Q: The target is a HEAT repeat domain-containing protein from Bacteroides graminisolvens, possibly just one domain of it.

Target sequence: MNWIASEDEFTQICGYLTIARLLMKKGAMDDSAANELLDQAMTAVLAGSYNVRNAAGLALRKFMEHSEEQCFQVCRLVEELENSKDEREQYLYTLVRDVASTF

Starting nanobody, numbered sequentially along the chain: DVQLVESGGGLVQAGGSLRLSCAASGFRFKLTNSYWGRQAPGKGREWVSGITPLGSITAYASSVKGRFTISRDNAKNTLYLQMNNLKPEDTALYYCVKDKEAGPLSTFLGDDLDYWGQGTQVTVSS

Predicted complex (target, then binder):
Amino acid sequence: MNWIASEDEFTQICGYLTIARLLMKKGAMDDSAANELLDQAMTAVLAGSYNVRNAAGLALRKFMEHSEEQCFQVCRLVEELENSKDEREQYLYTLVRDVASTF
Amino acid sequence: DVQLVESGGGLVQAGGSLRLSCAASGFRFKLTNSYWGRQAPGKGREWVSGITPLGSITAYASSVKGRFTISRDNAKNTLYLQMNNLKPEDTALYYCVKDKEAGPLSTFLGDDLDYWGQGTQVTVSS
């Protein structure tokens, strides 16, 4: 009865891993596609299952690594999460700060 | 404390335009889906429009699609609703709404939405 949820999860994971691979090749991503990725990936990190969260986190990391401007954009969105007690918010904050530290 | 403060309502003739604003504070507005709802006199609450945190997805009730535009300015923690070609049936108290928790964009007013605004009155005369 739960394989439908697993199938949706598998599809989501594959999608994020594919996006991460495309970003590693430094392919261009227009602003509309970037905003859609960010909206979806941040939702997945904050509200998705463990495996979907991890895949979305990778895609988000590669997005941020693509350019300093994209990294800074995400940093501004999560700056207020630094002292959050919510595990998922702290995961997102730490991920973003880790990437930001490489610039 | 969570606060949602609507403004920009008023009296306008049919065919006119108004722009509503909602100033948000006390929560993570930049990470939250946001919505406009309305309540006409003698009617229940109606979902009007919704927008994702970065605006990549917007949705509209069929009665307002093509006439209303939702937008947000995350730098100012402000949600907007541009209302064009207003009709008498658009007369209502308009309020902004936020999600209770992170999730996909809702297309109806469910029990999981928080209502923090007191609303701004829009009155459209014929």
């Amino acid at each position: 009865m739960n394989w439908i949820a697993s199938e949706d999860e598998f599809t989501q994971i594959c999608g994020y891993l594919t996006i991460a691979r495309l970003l590693m090749k430094k392919g261009a991503m227009d602003d509309s596609a970037a905003n859609e990725l960010l909206d979806q990936a941040m939702t997945a990190v904050l509200a998705g299952s463990y495996n979907v969260r991890n895949a979305a986190g990778l895609a988000l990391r590669k997005f941020m690594e693509h350019s300093e401007e994209q990294c800074f954009q995400v940093c501004r969105l999560v700056e207020e999460l630094e002292n959050s007690k919510d595990e998922r918010e702290q995961y997102l904050y730490t991920l973003v700060r880790d990437v930001a530290s490489t610039f | 404390d969570v606060q949602l403060v609507e403004s920009g309502g008023g009296l306008v003739q049919a065919g006119g335009s108004l722009r509503l604003s909602c100033a948000a504070s006390g929560f993570r507005f930049k990470l939250t889906n946001s919505y406009w709802g309305r309540q006409a006199p003698g009617k229940g609450r109606e979902w009007v429009s919704g927008i994702t945190p970065l605006g990549s997805i917007t949705a509209y009730a069929s009665s307002v699609k093509g006439r209303f535009t939702i937008s947000r300015d995350n730098a100012k923690n402000t949600l907007y609703l541009q209302m064009n070609n207003l009709k008498p049936e658009d007369t209502a108290l308009y309020y902004c709404v936020k999600d209770k928790e992170a999730g996909p964009l809702s297309t109806f007013l469910g029990d999981d939405l928080d209502y923090w605004g007191q609303g701004t009155q829009v009155t459209v005369s014929s």

Where do they meet?

A: On a mostly helical target surface, where acidic Glu36, Asp39, Glu80 and Glu89 accompany hydrophobic Leu38, Leu46, Leu77 and Leu81. All structures and binding effects here are computed, not measured.

Q: Should I expect Thr52→Ser and Pro53→Arg, in the binder's CDR2, to change binding?

A: Thr52 hydrogen-bonds to target Asp39, which Pro53 grazes. The predicted change is for the worse. Ser52 keeps the bond and Arg53 adds one to target Thr43, but the pose shifts, perhaps to accommodate the long arginine.

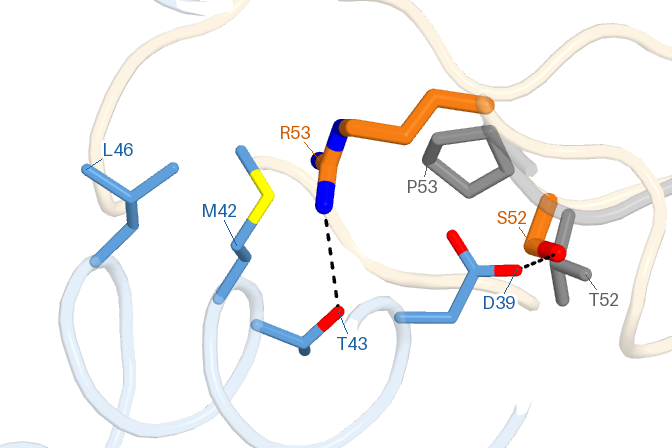
Pro53→Arg and Thr52→Ser, with old side chains gray, new ones orange, and target Asp39, Met42, Thr43 and Leu46 blue. Throughout, dashed lines are the polar contacts of just the one model drawn; a bond that most other predictions lack is treated as absent in the text.

Q: Rate Leu54→Thr in CDR2 plus Leu105→Phe in CDR3 as positive, negative or null for affinity.

A: Leu54 rests against target Leu38, Asp39 and Leu77, its backbone bonding to Asp39; Leu105 has no steady partner. Strongly negative, by prediction. No reliable pose emerges, so contacts cannot show which mutation matters.

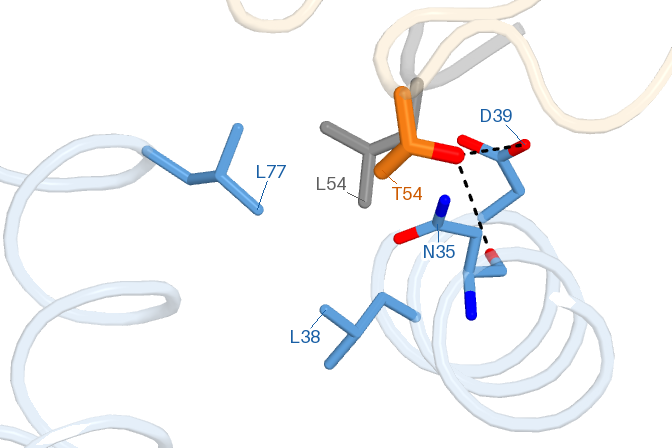
Leu54→Thr beside target Leu38, Asp39 and Leu77.

Q: Is the CDR2 variant with Pro53→Leu and Ile57→Arg stronger or weaker than the current lead?

A: Both original residues only brush target Asp39. Neither: it is predicted to be about on par. Leu53 gains packing and a backbone hydrogen bond with Asp39, and Arg57 forms a salt bridge with target Glu36. The contacts don't explain the tie, and the starting design stays.

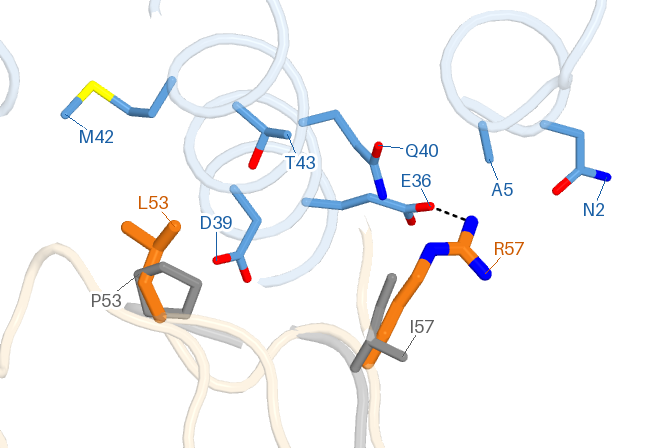
Ile57→Arg and Pro53→Leu beside target Glu36, Asp39 and Met42.

Q: What happens with Thr52→Asn, Pro53→Glu, Leu54→Tyr and Ser56→Asp?

A: All four surround target Asp39, with Ser56 hydrogen-bonding to it through both backbone and side chain. Predicted binding drops sharply, with no dependable pose. The added carboxylates may repel this acidic patch.

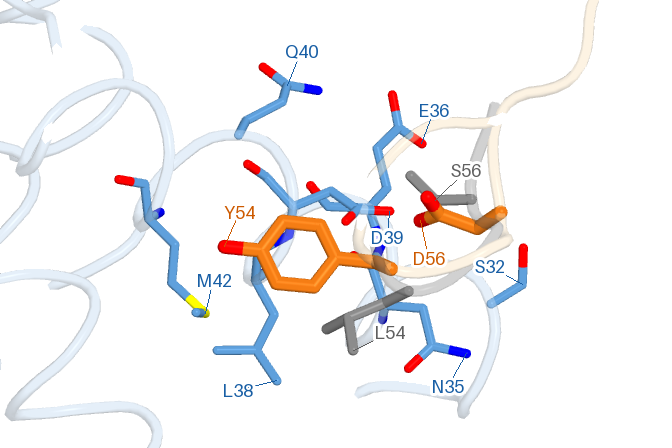
Leu54→Tyr and Ser56→Asp, overlaid on the earlier pose, near target Glu36 and Asp39.

Q: Say whether Thr52→Leu with Leu54→Val hurts or helps.

A: Thr52 bonds to target Asp39, and Leu54 reaches target Leu38 and Leu77. The pair is expected to hurt badly, leaving the pose uncertain. Losing the hydroxyl at 52 is one plausible cause.

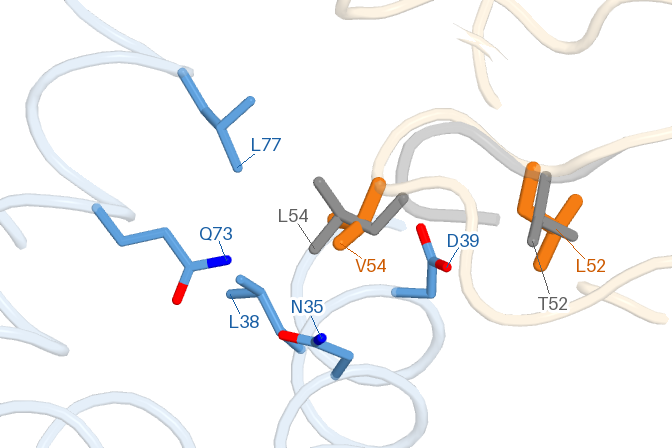
Leu54→Val and Thr52→Leu beside target Leu38, Asp39 and Leu77.

Q: Would Lys30→Leu, Leu54→His, Gly55→Phe and Gly103→Lys leave binding intact?

A: CDR1's Lys30 and CDR2's Leu54 contact target Leu77; Gly55 skims target Asp39, and CDR3's Gly103 skims target Thr43 and Ala47. Predicted binding worsens. The pose is unresolved, though two new rings might crowd CDR2.

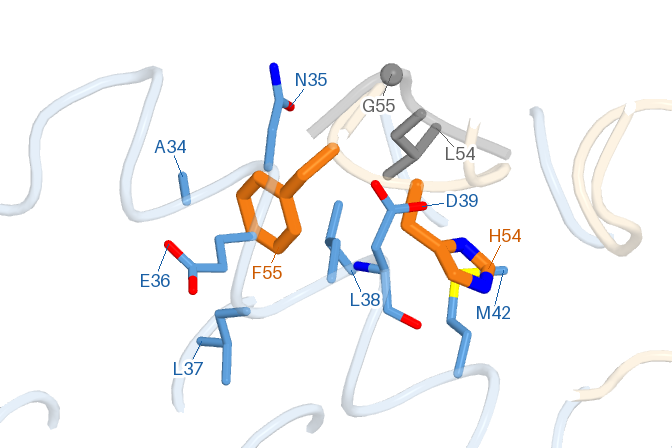
Leu54→His and Gly55→Phe, overlaid on the earlier pose, near target Leu38 and Asp39.

Q: How would you rate Ile57→Arg with Gly103→Lys?

A: Ile57 lightly touches target Asp39, as Gly103 does Thr43 and Ala47. Positive, by prediction, and this becomes the current lead. Arg57 pairs with target Glu36, while Lys103 only grazes Thr43. Positive charge probably suits this acidic surface, but Arg57 brought no gain alongside Leu53, so neither mutation earns sole credit.

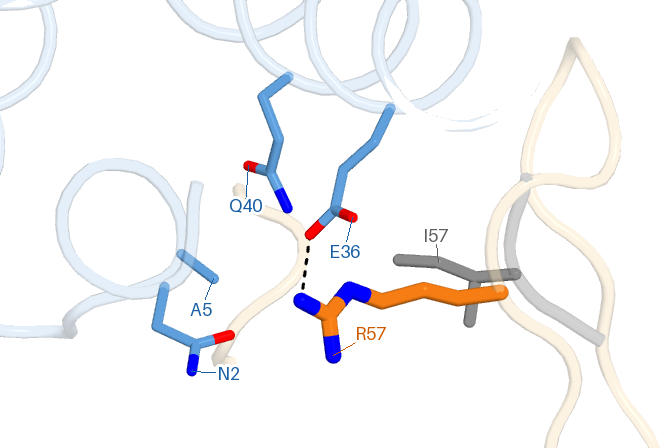
Ile57→Arg beside target Glu36 and Gln40.

Q: Do Leu31→Ile and Gly55→Tyr make a stronger or weaker binder?

A: CDR1's Leu31 nestles against target Leu46 and Leu81; Gly55 skims target Asp39. Much weaker in the model, with no trustworthy pose. Isoleucine's branching may fit poorly, or position 55 may lack room for a ring.

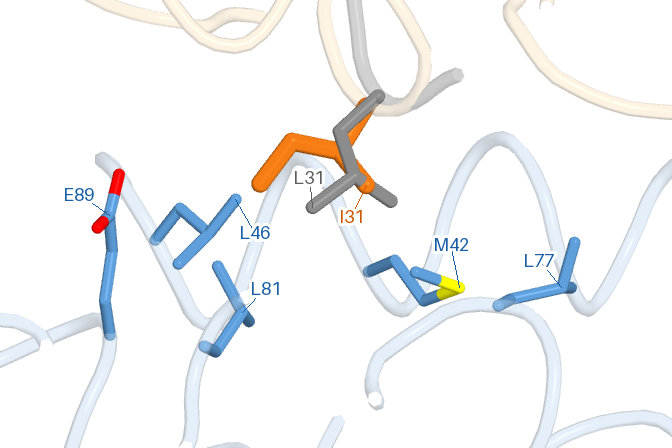
Leu31→Ile beside target Leu46, Leu77 and Leu81.

Q: Suppose Lys30→Arg, Pro53→Leu, Leu54→Thr and Ser56→Gly go in. What happens?

A: Lys30 now grazes target Glu79, and Pro53 target Asp39, while Leu54 and Ser56 both bond to Asp39. Predicted binding increases, and all four carry forward.

Arg30 forms a salt bridge with Glu79 and bonds to the backbone of target Arg76. Leu53 lies against target Asp39, Met42 and Leu77, and binder Leu31 also gains the latter two. Thr54 keeps the backbone bond to Asp39 and adds one from its hydroxyl, while Gly56 gives up serine's bonds.

The loop seems to redistribute its jobs, with 53 taking over Leu77 and 54 supplying the hydroxyl. That could explain why Thr54 fares better here than it did alongside Pro53 and Phe105.

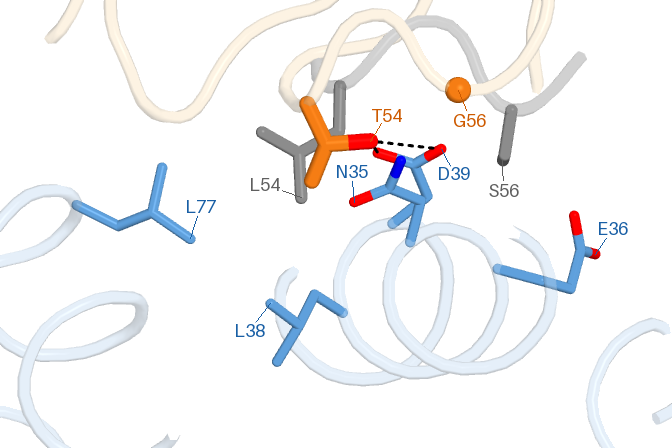
Leu54→Thr and Ser56→Gly beside target Asn35, Leu38 and Asp39.

Q: Do Phe27→His, Leu31→Ile, Gly56→Asp and Ala102→Glu hurt or help?

A: Phe27 brushes target Glu80, and Gly56 target Asn35 and Asp39. Leu31 contacts target Met42, Leu46, Leu77 and Leu81, and CDR3's Ala102 meets target Thr43. They are predicted to hurt greatly, and no pose is convincing. Charge repulsion and disturbed packing at 31 are both plausible.

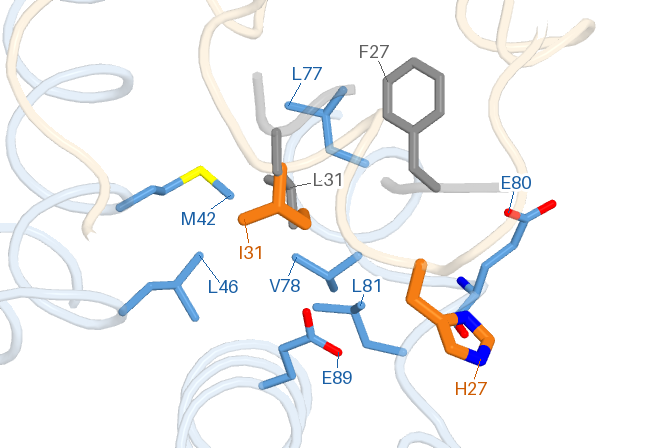
Leu31→Ile and Phe27→His beside target Met42, Glu80 and Leu81.

Q: Should I expect Arg28→Ala, Leu31→Ser, Arg57→His and Ala102→Glu to change binding?

A: CDR1's Arg28 pairs with target Glu89 and Arg57 with target Glu36; Leu31 covers the hydrophobic patch, and Ala102 meets target Thr43. Expect a large change for the worse, without a clear pose. Removing two salt bridges and a central leucine probably costs too much.

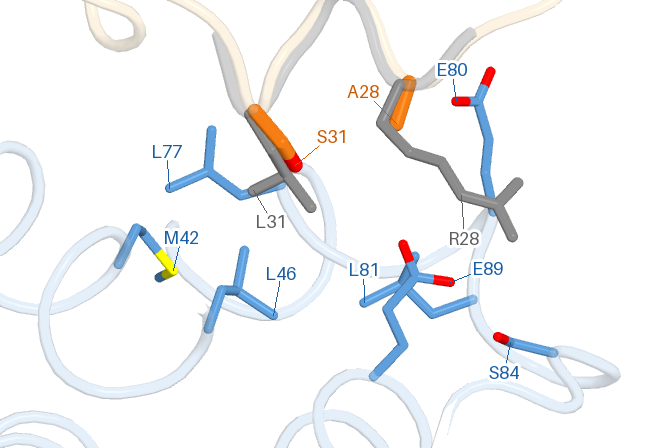
Leu31→Ser and Arg28→Ala, overlaid on the earlier pose, near target Leu81 and Glu89.

Q: Rate Phe27→Asp, Arg28→Ser, Arg30→Ser and Lys103→Asn.

A: Phe27 brushes target Glu80, the arginines pair with target Glu89 and Glu79, and Lys103's backbone now bonds to target Thr43. Strongly negative in the prediction, with no settled pose. Each mutation makes the binder more negative, which likely disfavors an acidic site.

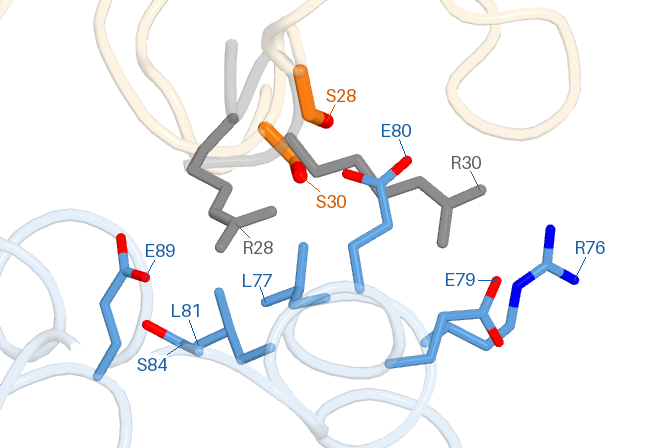
Arg28→Ser and Arg30→Ser, overlaid on the earlier pose, near target Glu79 and Glu89.

Q: Is the variant with Leu53→Pro and Arg57→Thr stronger or weaker?

A: Leu53 contacts target Asp39, Met42 and Leu77, and Arg57 pairs with target Glu36. Weaker, as modelled. Both replacements make only glancing contact, and hydrogen bonds gained by binder Thr54 and Gly56 apparently cannot offset the lost packing and salt bridge.

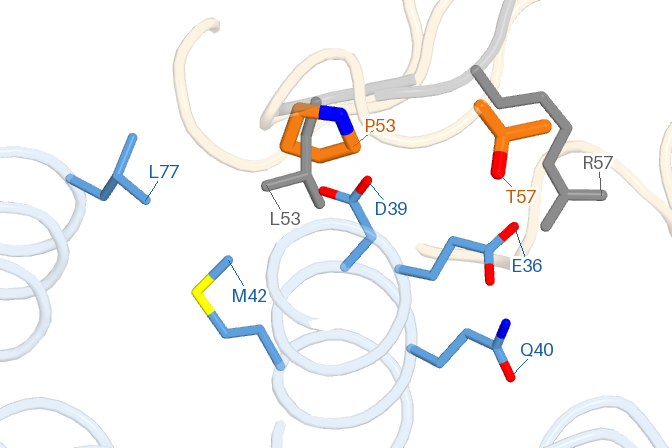
Leu53→Pro and Arg57→Thr beside target Glu36, Met42 and Leu77.

Q: What happens if Leu31→Phe and Lys103→Arg are introduced?

A: Leu31 occupies the hydrophobic patch, and Lys103's backbone bonds to target Thr43. Computed binding falls steeply, and the pose is uncertain. Since arginine preserves the charge, phenylalanine's bulk is the likelier cause, though it isn't tested alone.

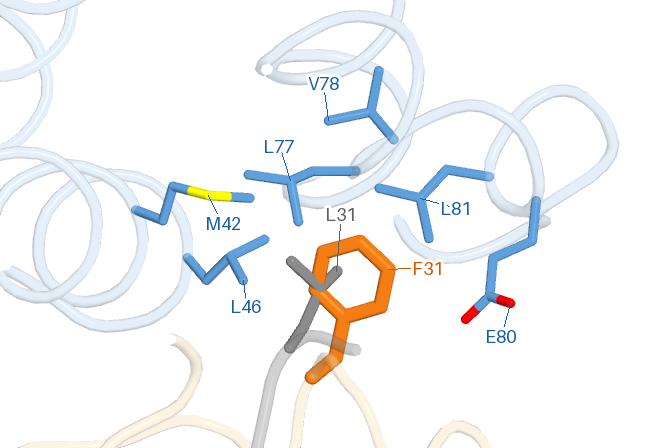
Leu31→Phe beside target Met42, Leu46, Leu77 and Leu81.

Q: Say whether Arg28→Thr, Thr52→Ile, Leu53→Tyr and Arg57→Lys hurt or help.

A: The arginines pair with target Glu89 and Glu36, while Thr52 and Leu53 meet target Asp39. They are expected to hurt severely, with no credible pose. Losing the charge at 28 and the hydroxyl at 52 may both contribute.

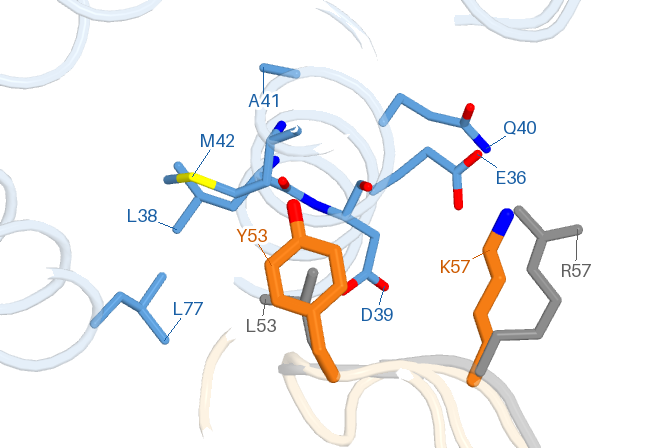
Leu53→Tyr and Arg57→Lys, overlaid on the earlier pose, near target Glu36, Asp39 and Met42.

Q: Would Arg28→Asn with Leu53→Phe leave binding intact?

A: Besides its salt bridge, Arg28 bonds to target Glu80's backbone and lies against target Leu81; Leu53 reaches target Asp39, Met42 and Leu77. Predicted binding becomes far worse. Asn28 makes only faint contacts, and both Phe53 and binder Leu31 lose Leu77, suggesting that charge pairing and packing suffer together.

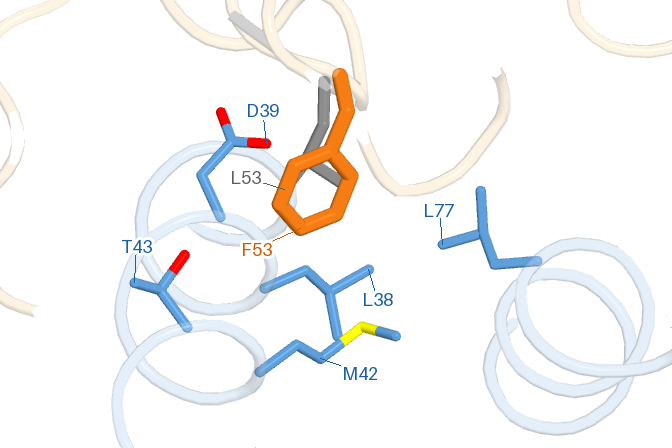
Leu53→Phe beside target Asp39, Met42 and Leu77.

Q: Rate Arg28→Leu with Leu53→Phe.

A: Again, Arg28 engages target Glu80, Leu81 and Glu89, and Leu53 target Asp39, Met42 and Leu77. Strongly negative, by prediction. Leu28 contacts Glu80 and Leu81 but cannot form a salt bridge. Phe53 misses Leu77, and binder Leu31 loses target Met42, Leu46 and Leu77. The ring may push the hydrophobic patch away, but its effect can't be separated from losing Arg28.

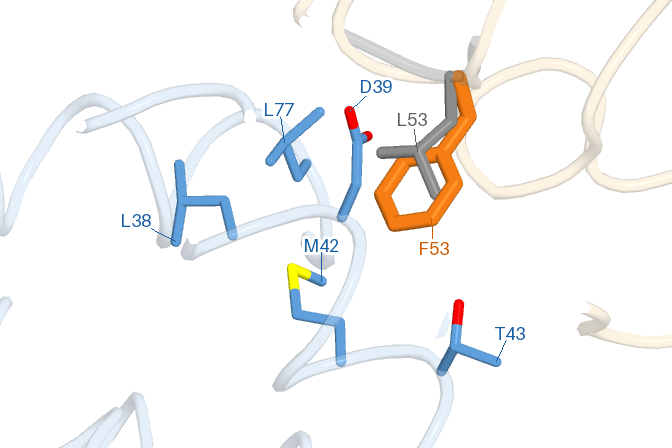
Leu53→Phe near target Leu38, Met42 and Leu77.

Q: Which design is best overall?

A: The one carrying Lys30→Arg, Pro53→Leu, Leu54→Thr, Ser56→Gly, Ile57→Arg and Gly103→Lys. It is predicted to bind far better than the start, with moderate confidence in its interface.

Final sequence: DVQLVESGGGLVQAGGSLRLSCAASGFRFRLTNSYWGRQAPGKGREWVSGITLTGGRTAYASSVKGRFTISRDNAKNTLYLQMNNLKPEDTALYYCVKDKEAKPLSTFLGDDLDYWGQGTQVTVSS

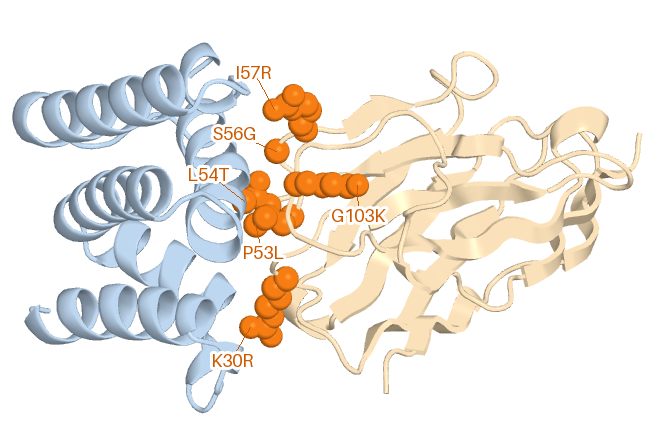
The final complex, with the target pale blue, the binder pale orange and mutated side chains as orange spheres.

Q: What does this target want from a binder?

A: The predictions favor leucines at binder positions 31 and 53, covering the target's hydrophobic patch around Met42 and Leu77. Around them, they favor arginines at 28, 30 and 57, paired with target Glu89, Glu79 and Glu36 respectively. Threonines at 52 and 54 offer hydroxyls to target Asp39, while Ala102 and the backbone of Lys103 meet target Thr43.

They disfavor variants that add acidic residues, remove those arginines, replace Leu31 or Thr52, or put aromatic rings at 53 through 55. Because the mutations always come in groups, each single-position preference remains an inference.